# Holo-[Acyl-Carrier-Protein] Synthase and a Nanobody: An Interface Read Swap by Swap

What does a binder meet when it settles on holo-[acyl-carrier-protein] synthase, a bacterial enzyme? Here, mostly helix: a surface crowded with arginines, with greasy side chains set between them. Positive charge invites negative charge, and the greasy patches invite packing. The binder is a nanobody, a single antibody domain that reaches its target mainly through three loops, CDR1, CDR2 and CDR3.

Everything said here about structure or binding is computed from modelled complexes of the two proteins; none of it has been measured.

Target sequence: MAVSGVGVDLVQVKRIEAMFNRFPDRVRNRIFTSAEVEFCEGIAGKYLSYAGRFAAKEAFAKALGTGLRGVIGWQEIEICDNERSRPTIKVKGRAQEYLGKRKVHLSITHLPDYAAAVVVIED

Starting nanobody: QVQLVESGGGLVQAGGSLRLSCAASGSSDIPDFMGWYRQAPGKQRDFLAVIDDDGGTDYADSVKGRFTISRDNAKNTAYLQMNSLKVEDTAVYYCAALLFRGEQDPYWGQGTQVTVSS

Computed backbone of the complex, before any changes:
Amino acid sequence: MAVSGVGVDLVQVKRIEAMFNRFPDRVRNRIFTSAEVEFCEGIAGKYLSYAGRFAAKEAFAKALGTGLRGVIGWQEIEICDNERSRPTIKVKGRAQEYLGKRKVHLSITHLPDYAAAVVVIED
Amino acid sequence: QVQLVESGGGLVQAGGSLRLSCAASGSSDIPDFMGWYRQAPGKQRDFLAVIDDDGGTDYADSVKGRFTISRDNAKNTAYLQMNSLKVEDTAVYYCAALLFRGEQDPYWGQGTQVTVSS
């Protein structure tokens, strides 16, 4: 097995909060899937959770080598979480075509002001 | 540093049309979103329309069917076509831009006045 891509991203939580306040449901629903919105809206510290998912999607696109602009869409990447295990990534559409059958590993961490994510793609 | 410059505002009779432009400069990346807001005297700044870099759009209910947002990524410019204008559309119109990789979020223009006379 070989690493075929690595991506990392760092996101300010206040920036996510400002974006939601300026562009309420419209921007949120363009970036995050309905499942992600349902999860984040149901927990305390929701902007930390949104920031982590934002960072994860950016890190994934970097690891894939495509970026998000005009190649793969934000809605094609879904961060799946539960209380007992680390988050995972589900992909569809063009993101799945670029990824193929490769495995994806994700880790997310935060401080009060920042969220960070790392994505590793292995053959 | 991203700068936004609005143009195309002015005085128009009710029922008329105007097209606003917002030119973005100062960044090598095109904005992920561009949008239009307006602020009437004594009121809060209201959302009108947004367009993403792939051309997806969304509108406030109050302007659906009358206003159309578009963008030209080669010119790094967004447009707001406003038809069937009413006196109630009188306001200062602001362009906004969001760059996910930017330092400031969002960026705002200086505003352009639109006045609709009866």

Both chains are numbered sequentially as shown, not by an antibody scheme.

On the target, Arg15, Arg22, Arg26, Arg30 and Arg69 supply the charge, while Met19, Phe23, Val27, Ile31, Phe54 and Trp74 supply the grease. In the starting nanobody, Asp32, Asp52, Asp53 and Asp58 form salt bridges with arginines, and Leu98 and Phe100 pack into the greasy parts. Each mutant below is compared with the best design so far.

## G56D

Quick sanity check on G56D: gain, loss, or wash?

Prediction: a wash. The best design so far stays as it is.

Gly56, in CDR2, makes only slight contact with the target's Arg30. Asp56 makes equally slight contact with Arg26, while the binder's Val50 picks up packing on Phe23. An acid among arginines sounds promising, but a side chain that hardly meets them probably has little to offer.

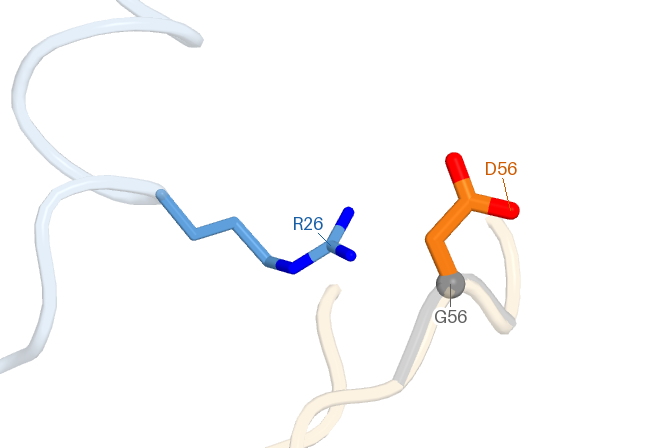
G56D, with the old side chain in gray, the new one in orange and the target's Arg26 in blue; the old binder is laid onto the new pose. In every panel, a dashed line is a polar contact in that particular model; the text counts only contacts that most of the models share.

## I30L

Is it true that I30L would leave binding to the target unaffected?

Prediction: yes, essentially unaffected, so the swap is not carried forward.

Ile30 sits in CDR1, where its backbone hydrogen-bonds to the target's Arg69 and its side chain packs there too. Leu30 keeps the backbone bond but loses the packing, and Val50 gains packing on Phe23. The two side chains are alike in size and greasiness, which likely explains the small effect.

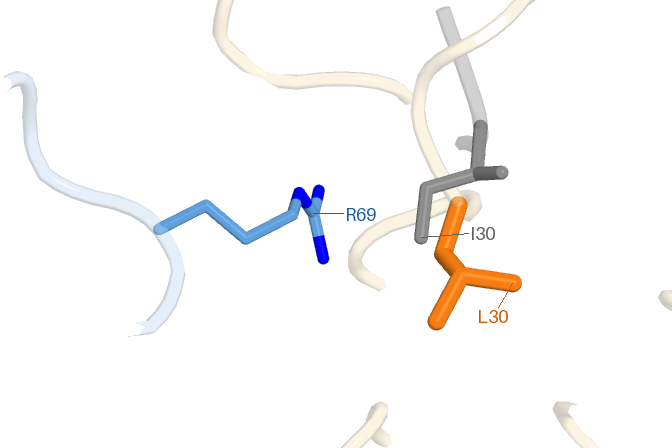
I30L beside the target's Arg69.

## D52K/T57Y/G102E

Relative to the best design so far, is the D52K/T57Y/G102E mutant a tighter or a looser binder of the target?

Prediction: looser, by a large margin. The best design so far stands.

In CDR2, Asp52 forms a salt bridge with the target's Arg30, which Thr57 only grazes. Gly102, in CDR3, lightly touches Arg15. The mutant has no dependable modelled placement, so its new contacts cannot be read. Lysine would bring positive charge towards an arginine, a likely handicap, but three swaps arrive together and the blame cannot be divided.

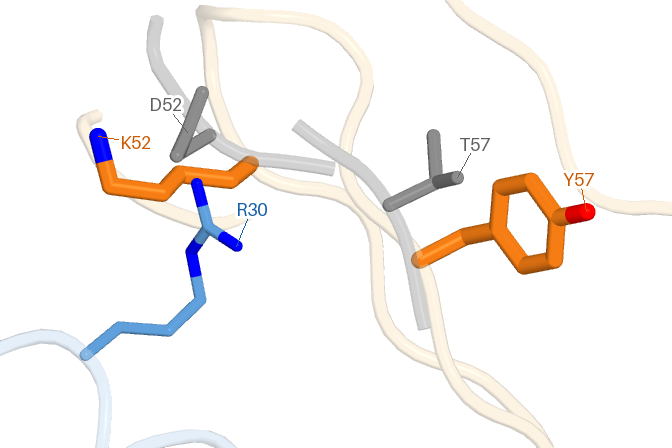
D52K and T57Y, with the target's Arg30.

## A96V/G102L

Describe the predicted binding consequence of the A96V/G102L mutant.

Prediction: none. Neither swap is kept.

Both positions are in CDR3. Val96 packs on the target's Phe23 just as Ala96 does, and Leu102 turns a light touch on Arg15 into a backbone hydrogen bond. Elsewhere Phe33 and Val50 gain packing on Phe23, while Asp52 gains a salt bridge with Arg26 as Asp58 loses its own. One charge pair replacing another may be why little changes overall.

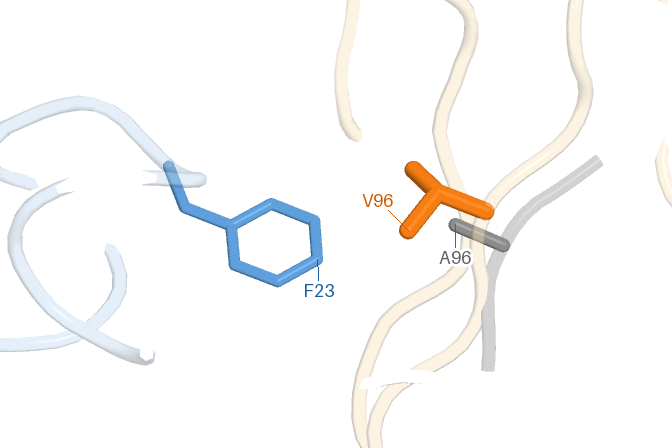
A96V beside the target's Phe23.

## F33A/D54Y/P106W

Would F33A/D54Y/P106W be expected to raise or lower binding to the target?

Prediction: lower it, most likely, and plainly so. The best design so far is unchanged.

Phe33, in CDR1, packs on the target's Val27 and Arg30. Asp54, in CDR2, brushes Gly70, and Pro106, in CDR3, packs on Arg22 and Phe23. No trustworthy placement emerges for the mutant. Alanine offers far less packing surface than phenylalanine, a plausible part of the loss, though the trio cannot be untangled.

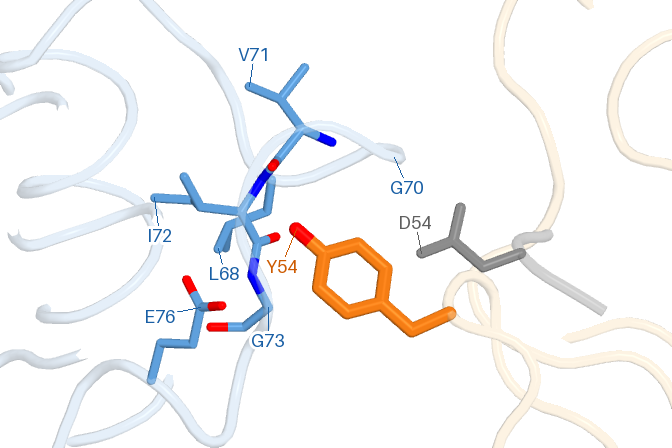
D54Y near the target's Leu68, Gly70, Val71, Ile72, Gly73 and Glu76.

## D53S/G56S/L98S

Quick sanity check on D53S/G56S/L98S: gain, loss, or wash?

Prediction: a loss, and a large one. All three swaps are dropped.

In CDR2, Asp53 packs on the target's Arg69 and forms a salt bridge with it, while Gly56 makes slight contact with Arg30. In CDR3, Leu98 packs on Met19 and Phe23. The mutant's pose is too uncertain to interpret. Serine carries neither aspartate's charge nor leucine's grease, so both losses may contribute, in unknown shares.

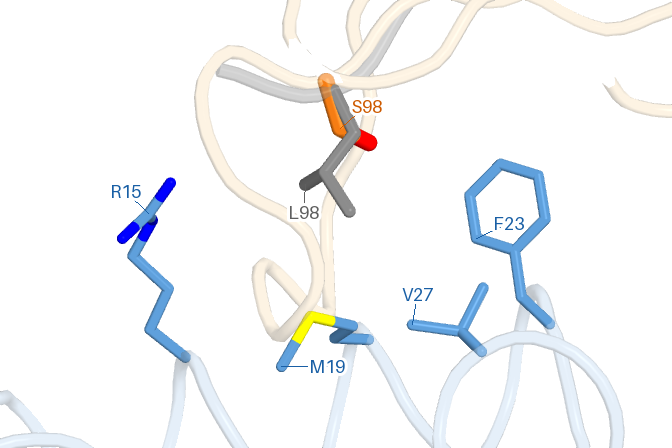
L98S near the target's Arg15, Met19, Phe23 and Val27, with the mutant laid onto the earlier design's pose.

## Y59F

Is it true that Y59F would leave binding to the target unaffected?

Prediction: yes, about the same. Tyr59 stays.

The backbone of Tyr59, in CDR2, hydrogen-bonds to the target's Arg26. Phe59 has no steady contact with the target, and neighbouring Asp58 loses its salt bridge with Arg26. From those losses one might have predicted a decline, so the contacts do not explain this result.

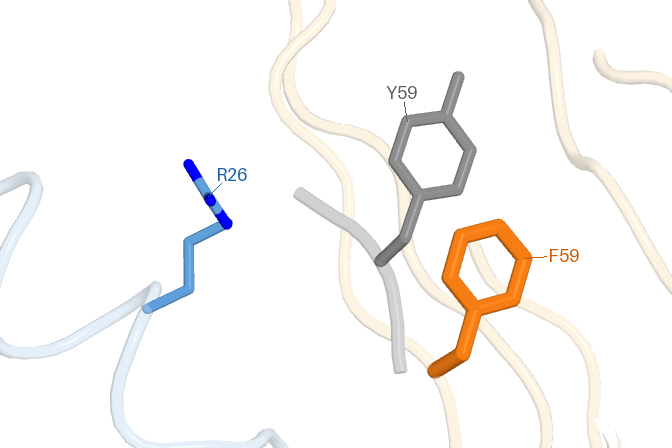
Y59F beside the target's Arg26.

## L99Y

Relative to the best design so far, is the L99Y mutant a tighter or a looser binder of the target?

Prediction: tighter, by a clear step. L99Y is carried forward and becomes part of the best design so far.

Position 99 lies in CDR3, and its backbone hydrogen-bonds to the target's Arg15 with either residue. What changes is elsewhere: Asp52 gains a salt bridge with Arg26. That added charge pairing may help, but how tyrosine brings it about is not clear from the contacts.

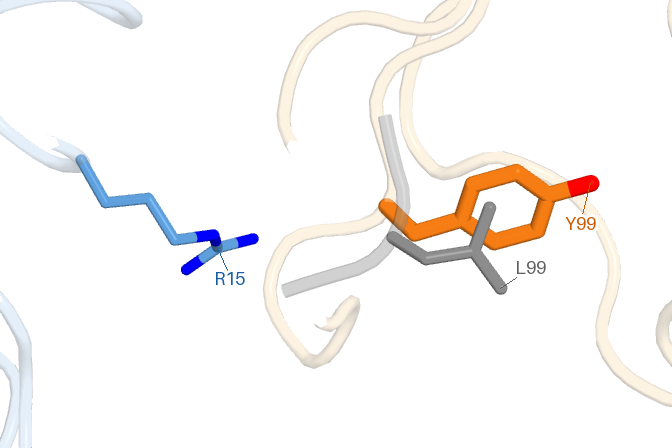
L99Y beside the target's Arg15.

## P31E

Describe the predicted binding consequence of the P31E mutant.

Prediction: improvement. P31E joins L99Y in the best design so far.

Pro31 and Glu31, in CDR1, both touch the target's Arg69 only lightly. Further off, Pro106 gains packing on Ala18 and Met19, and the backbone of Tyr107 gains a hydrogen bond to Arg22, while Asp54 loses a salt bridge with Arg30. A negative charge near Arg69 is a reasonable partial explanation, but the slight contact leaves much unexplained.

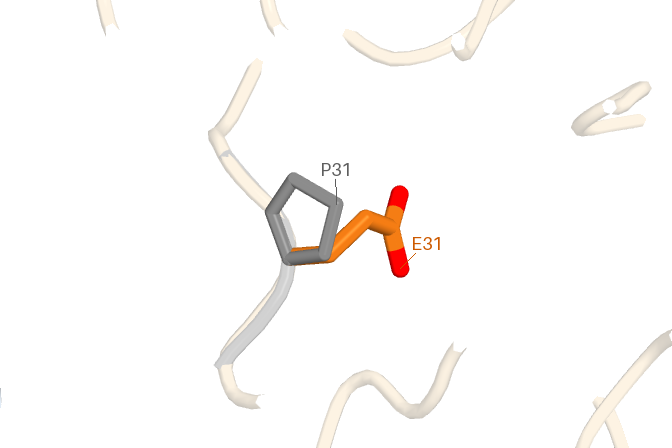
P31E, with no target residue close enough to be drawn.

## E31F/Y99P

Would E31F/Y99P be expected to raise or lower binding to the target?

Prediction: lower it, most likely, and severely. Glu31 and Tyr99 remain.

Neither new residue keeps a steady contact: Phe31 loses the light touch on the target's Arg69, and Pro99 loses the backbone bond to Arg15. Asp32 also loses its salt bridge with Arg69, and Phe33 and Phe47 lose packing on Phe23. In return, Phe47 and Val50 pack on Pro24, and Phe100 packs on Arg69. Greasy contacts probably do not repay the lost polar ones, though neither swap can be blamed alone.

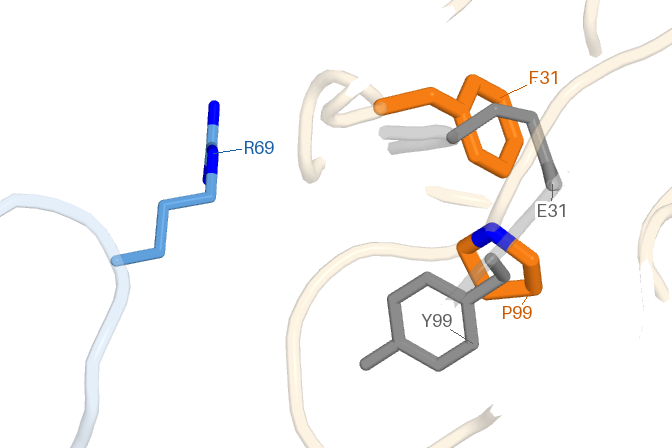
Y99P and E31F, with the target's Arg69.

## D32G/M34Y

Quick sanity check on D32G/M34Y: gain, loss, or wash?

Prediction: a loss, again a large one. The best design so far holds.

Both residues belong to CDR1. Asp32 forms a salt bridge with the target's Arg69, and Gly32 has no steady contact. Met34 and Tyr34 each lightly touch Phe23. Glu31 now packs on Arg69, but Ile30 stops doing so, Phe47 leaves Phe23 and Phe100 leaves Met19. Glycine has no charge to offer Arg69, a likely part of the damage, although M34Y may share it.

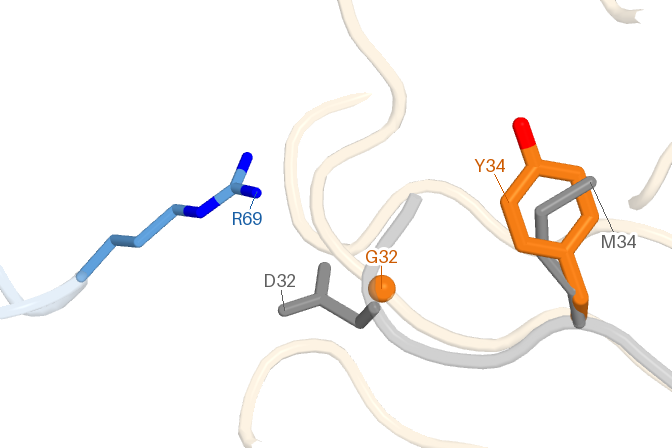
D32G and M34Y, with the target's Arg69.

## F33L/T57F

Is it true that F33L/T57F would leave binding to the target unaffected?

Prediction: no, binding would rise, and clearly. Both swaps enter the best design so far.

In CDR1, Phe33 packs on the target's Phe23, Arg26, Val27 and Arg30, whereas Leu33 packs only on Phe23 and Arg26. In CDR2, the Thr57 backbone bond to Arg26 gives way to a light touch from Phe57. Meanwhile Asp58 gains a salt bridge with Arg26, and Ala96 packs on Arg22 and Phe23. The new charge pair may outweigh the lost contacts; which swap matters more is unknown.

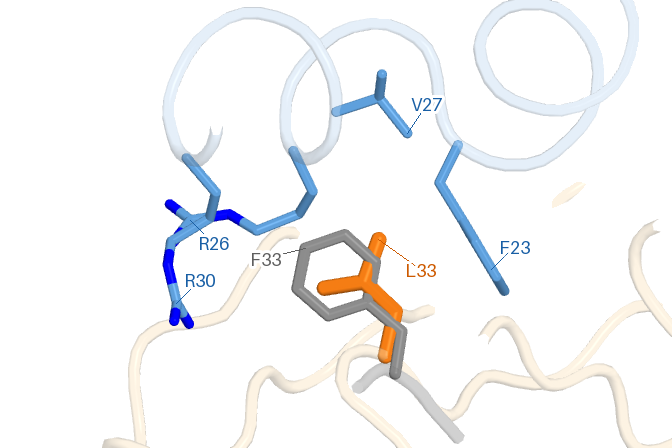
F33L near the target's Phe23, Arg26, Val27 and Arg30.

## L33V/D52G

Relative to the best design so far, is the L33V/D52G mutant a tighter or a looser binder of the target?

Prediction: looser, by a wide margin. Leu33 and Asp52 stay.

Leu33 packs on the target's Phe23 and Arg26. Asp52 forms salt bridges with Arg26 and Arg30 and packs on Arg30. The mutant yields no reliable pose. Glycine cannot supply aspartate's charge, a probable cost here, but valine's share is not separable.

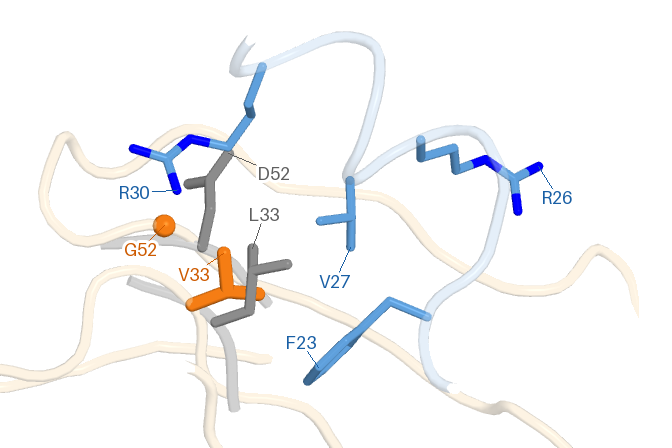
L33V and D52G, with the target's Phe23, Arg26, Val27 and Arg30.

## D29E

Describe the predicted binding consequence of the D29E mutant.

Prediction: none. Asp29 is retained.

Asp29, in CDR1, forms a salt bridge with the target's Arg69, while Glu29 only brushes it. Glutamate is longer but equally negative, so a general attraction to Arg69 may survive the loss of close pairing.

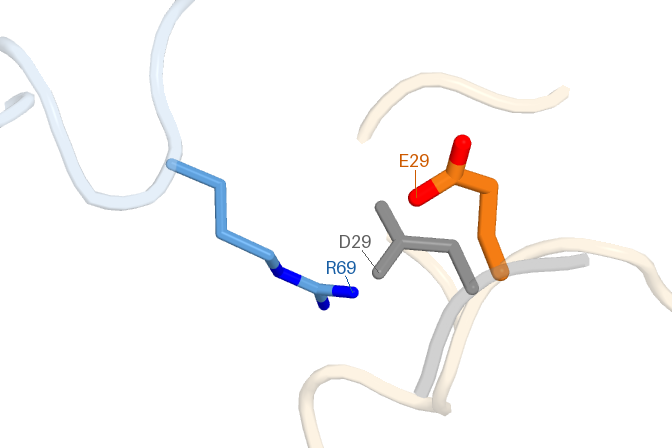
D29E beside the target's Arg69.

## E31I/E103G/P106D

Would E31I/E103G/P106D be expected to raise or lower binding to the target?

Prediction: raise it, most likely, by a clear step. All three swaps are carried forward.

Ile31 and Gly103 give up light touches on the target's Arg69 and Arg15. In CDR3, Pro106 packs on Ala18, Met19 and Arg22, whereas Asp106 forms salt bridges with Arg15 and Arg22. The Asp58 side chain gains a hydrogen bond to the backbone of Arg26, Asp52 packs on Arg26 and Leu98 on Arg22. Against that, Asp29 loses its salt bridge with Arg69, and Ala96 its packing on Arg22 and Phe23. An acid between two arginines is a likely benefit, but the credit belongs to the group.

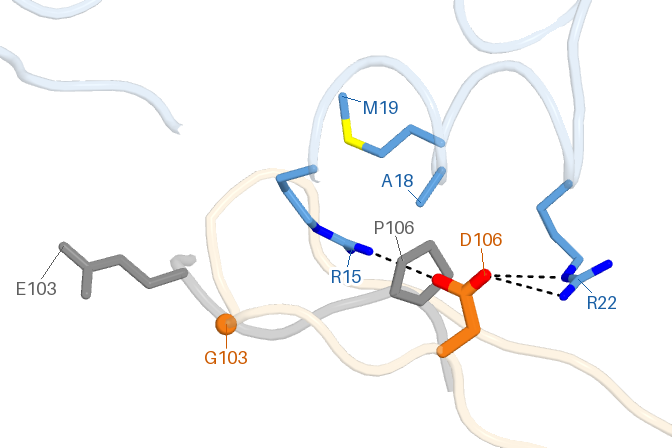
P106D and E103G, with the target's Arg15, Ala18, Met19 and Arg22.

## L33I/G56Q/D58E

Quick sanity check on L33I/G56Q/D58E: gain, loss, or wash?

Prediction: a loss, and a heavy one. None of the three is kept.

The modelled pose shifts. Ile33 packs on the target's Phe23 and Val27 instead of Phe23 and Arg26, and Gln56 touches Arg26 as lightly as Gly56 does. Asp58 gives up its salt bridge, side-chain hydrogen bond and packing at Arg26; Glu58 packs on Pro24. Phe47 and Val50 also move from Phe23 to Pro24, though Ala96 gains Phe23. Glutamate keeps the charge but is longer, and may not fit the same spot; the other swaps could matter too.

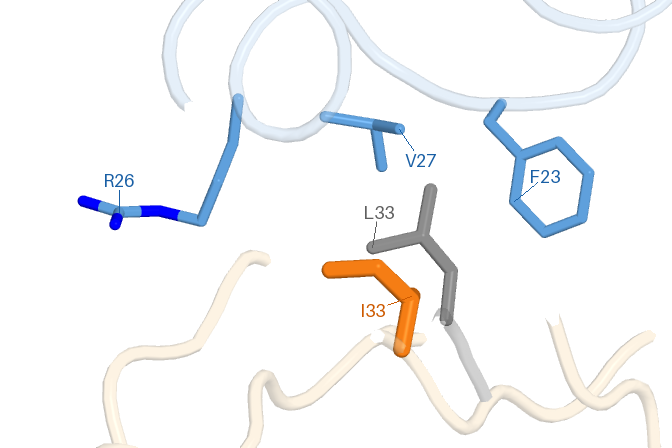
L33I near the target's Phe23, Arg26 and Val27.

## Q104E

Is it true that Q104E would leave binding to the target unaffected?

Prediction: yes, essentially unaffected. Gln104 stays.

In CDR3, the backbone of Gln104 hydrogen-bonds to the target's Arg15; Glu104 merely touches it. Arg101 also loses its salt bridge with Asp9 and its packing on Phe54. Such losses might be expected to cost something, and the contacts do not show why they don't.

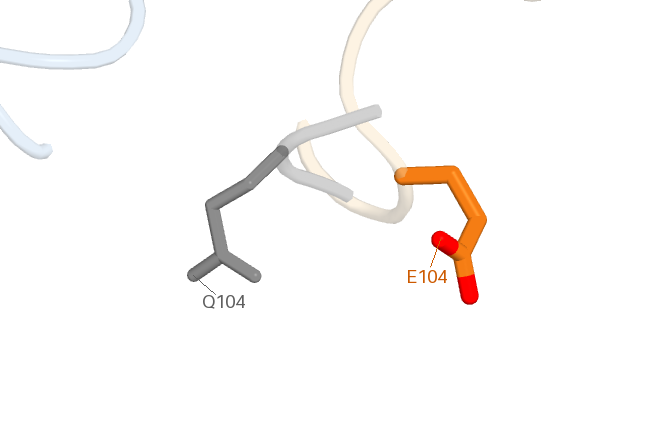
Q104E, with the old binder laid onto the new pose and no target residue close enough to be drawn.

## D58Y

Relative to the best design so far, is the D58Y mutant a tighter or a looser binder of the target?

Prediction: looser, plainly though not drastically. Asp58 remains.

Asp58 holds the target's Arg26 by salt bridge, side-chain hydrogen bond and packing. Tyr58 packs on Pro24 and Asp25 instead. Leu33 gains Val27, Phe47 gains Pro24 and Ala96 gains Phe23, but Tyr37 loses packing on Arg22, Asp52 loses packing on Arg26, and Phe57 loses its backbone bond to Arg26. This swap stands alone, and tyrosine's lack of negative charge beside Arg26 is the likeliest reason.

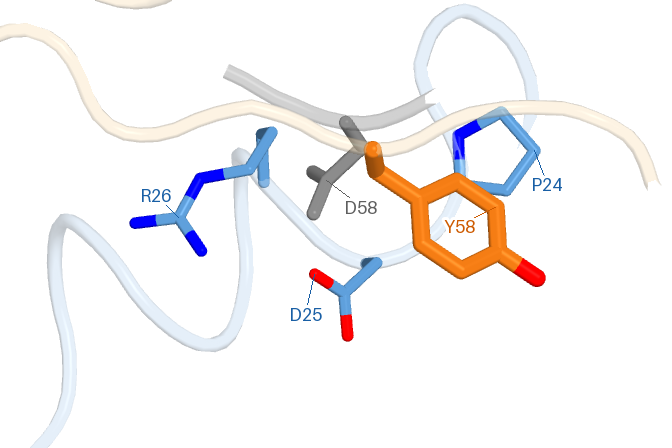
D58Y near the target's Pro24, Asp25 and Arg26.

## The design that remains

The overall best is the mutant reached with E31I/E103G/P106D. Relative to the start it carries P31I, F33L, T57F, L99Y, E103G and P106D, and its predicted binding is far better.

Final nanobody: QVQLVESGGGLVQAGGSLRLSCAASGSSDIIDLMGWYRQAPGKQRDFLAVIDDDGGFDYADSVKGRFTISRDNAKNTAYLQMNSLKVEDTAVYYCAALYFRGGQDDYWGQGTQVTVSS

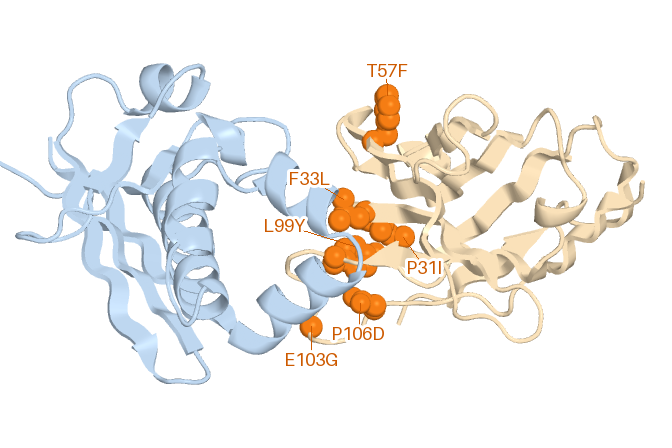
The whole final complex, with the target in pale blue, the binder in pale orange and the side chains that differ from the start as orange spheres.

## What this target wants from a binder

The predictions favor acids facing the arginines. Position 58 gives the clearest lesson: aspartate beats tyrosine in a direct comparison, and glutamate fares badly in company. Aspartate also looks valuable at 32, 52 and 53, where every replacement falls far behind, though always alongside other swaps. Asp106 is promising on the same grounds, with its credit shared. Not every acid is critical: D29E changes little, and position 31 improves with glutamate yet later accepts isoleucine within a successful group.

Between the charges, the predictions favor grease. Leu98 and Phe100 pack around Met19 and Phe23, with Phe100 reaching on to Ile31, Phe54 and Trp74. Serine at 98 appears only in a failing trio, and Phe100 is never varied, so its importance is inferred from contacts alone. At 33, leucine sits in the best design, while alanine, valine and isoleucine appear only in losing groups. Tyrosine at 99 is a predicted gain on its own, for reasons the contacts leave open.

What should a designer avoid? Most clearly, giving up the acid at 58. With less certainty, putting lysine or glycine at 52, glycine at 32, serine at 53 or 98, or proline at 99. Positions 30, 56, 59 and 104 tolerate the single swaps tried there, so they look like gentler places to explore.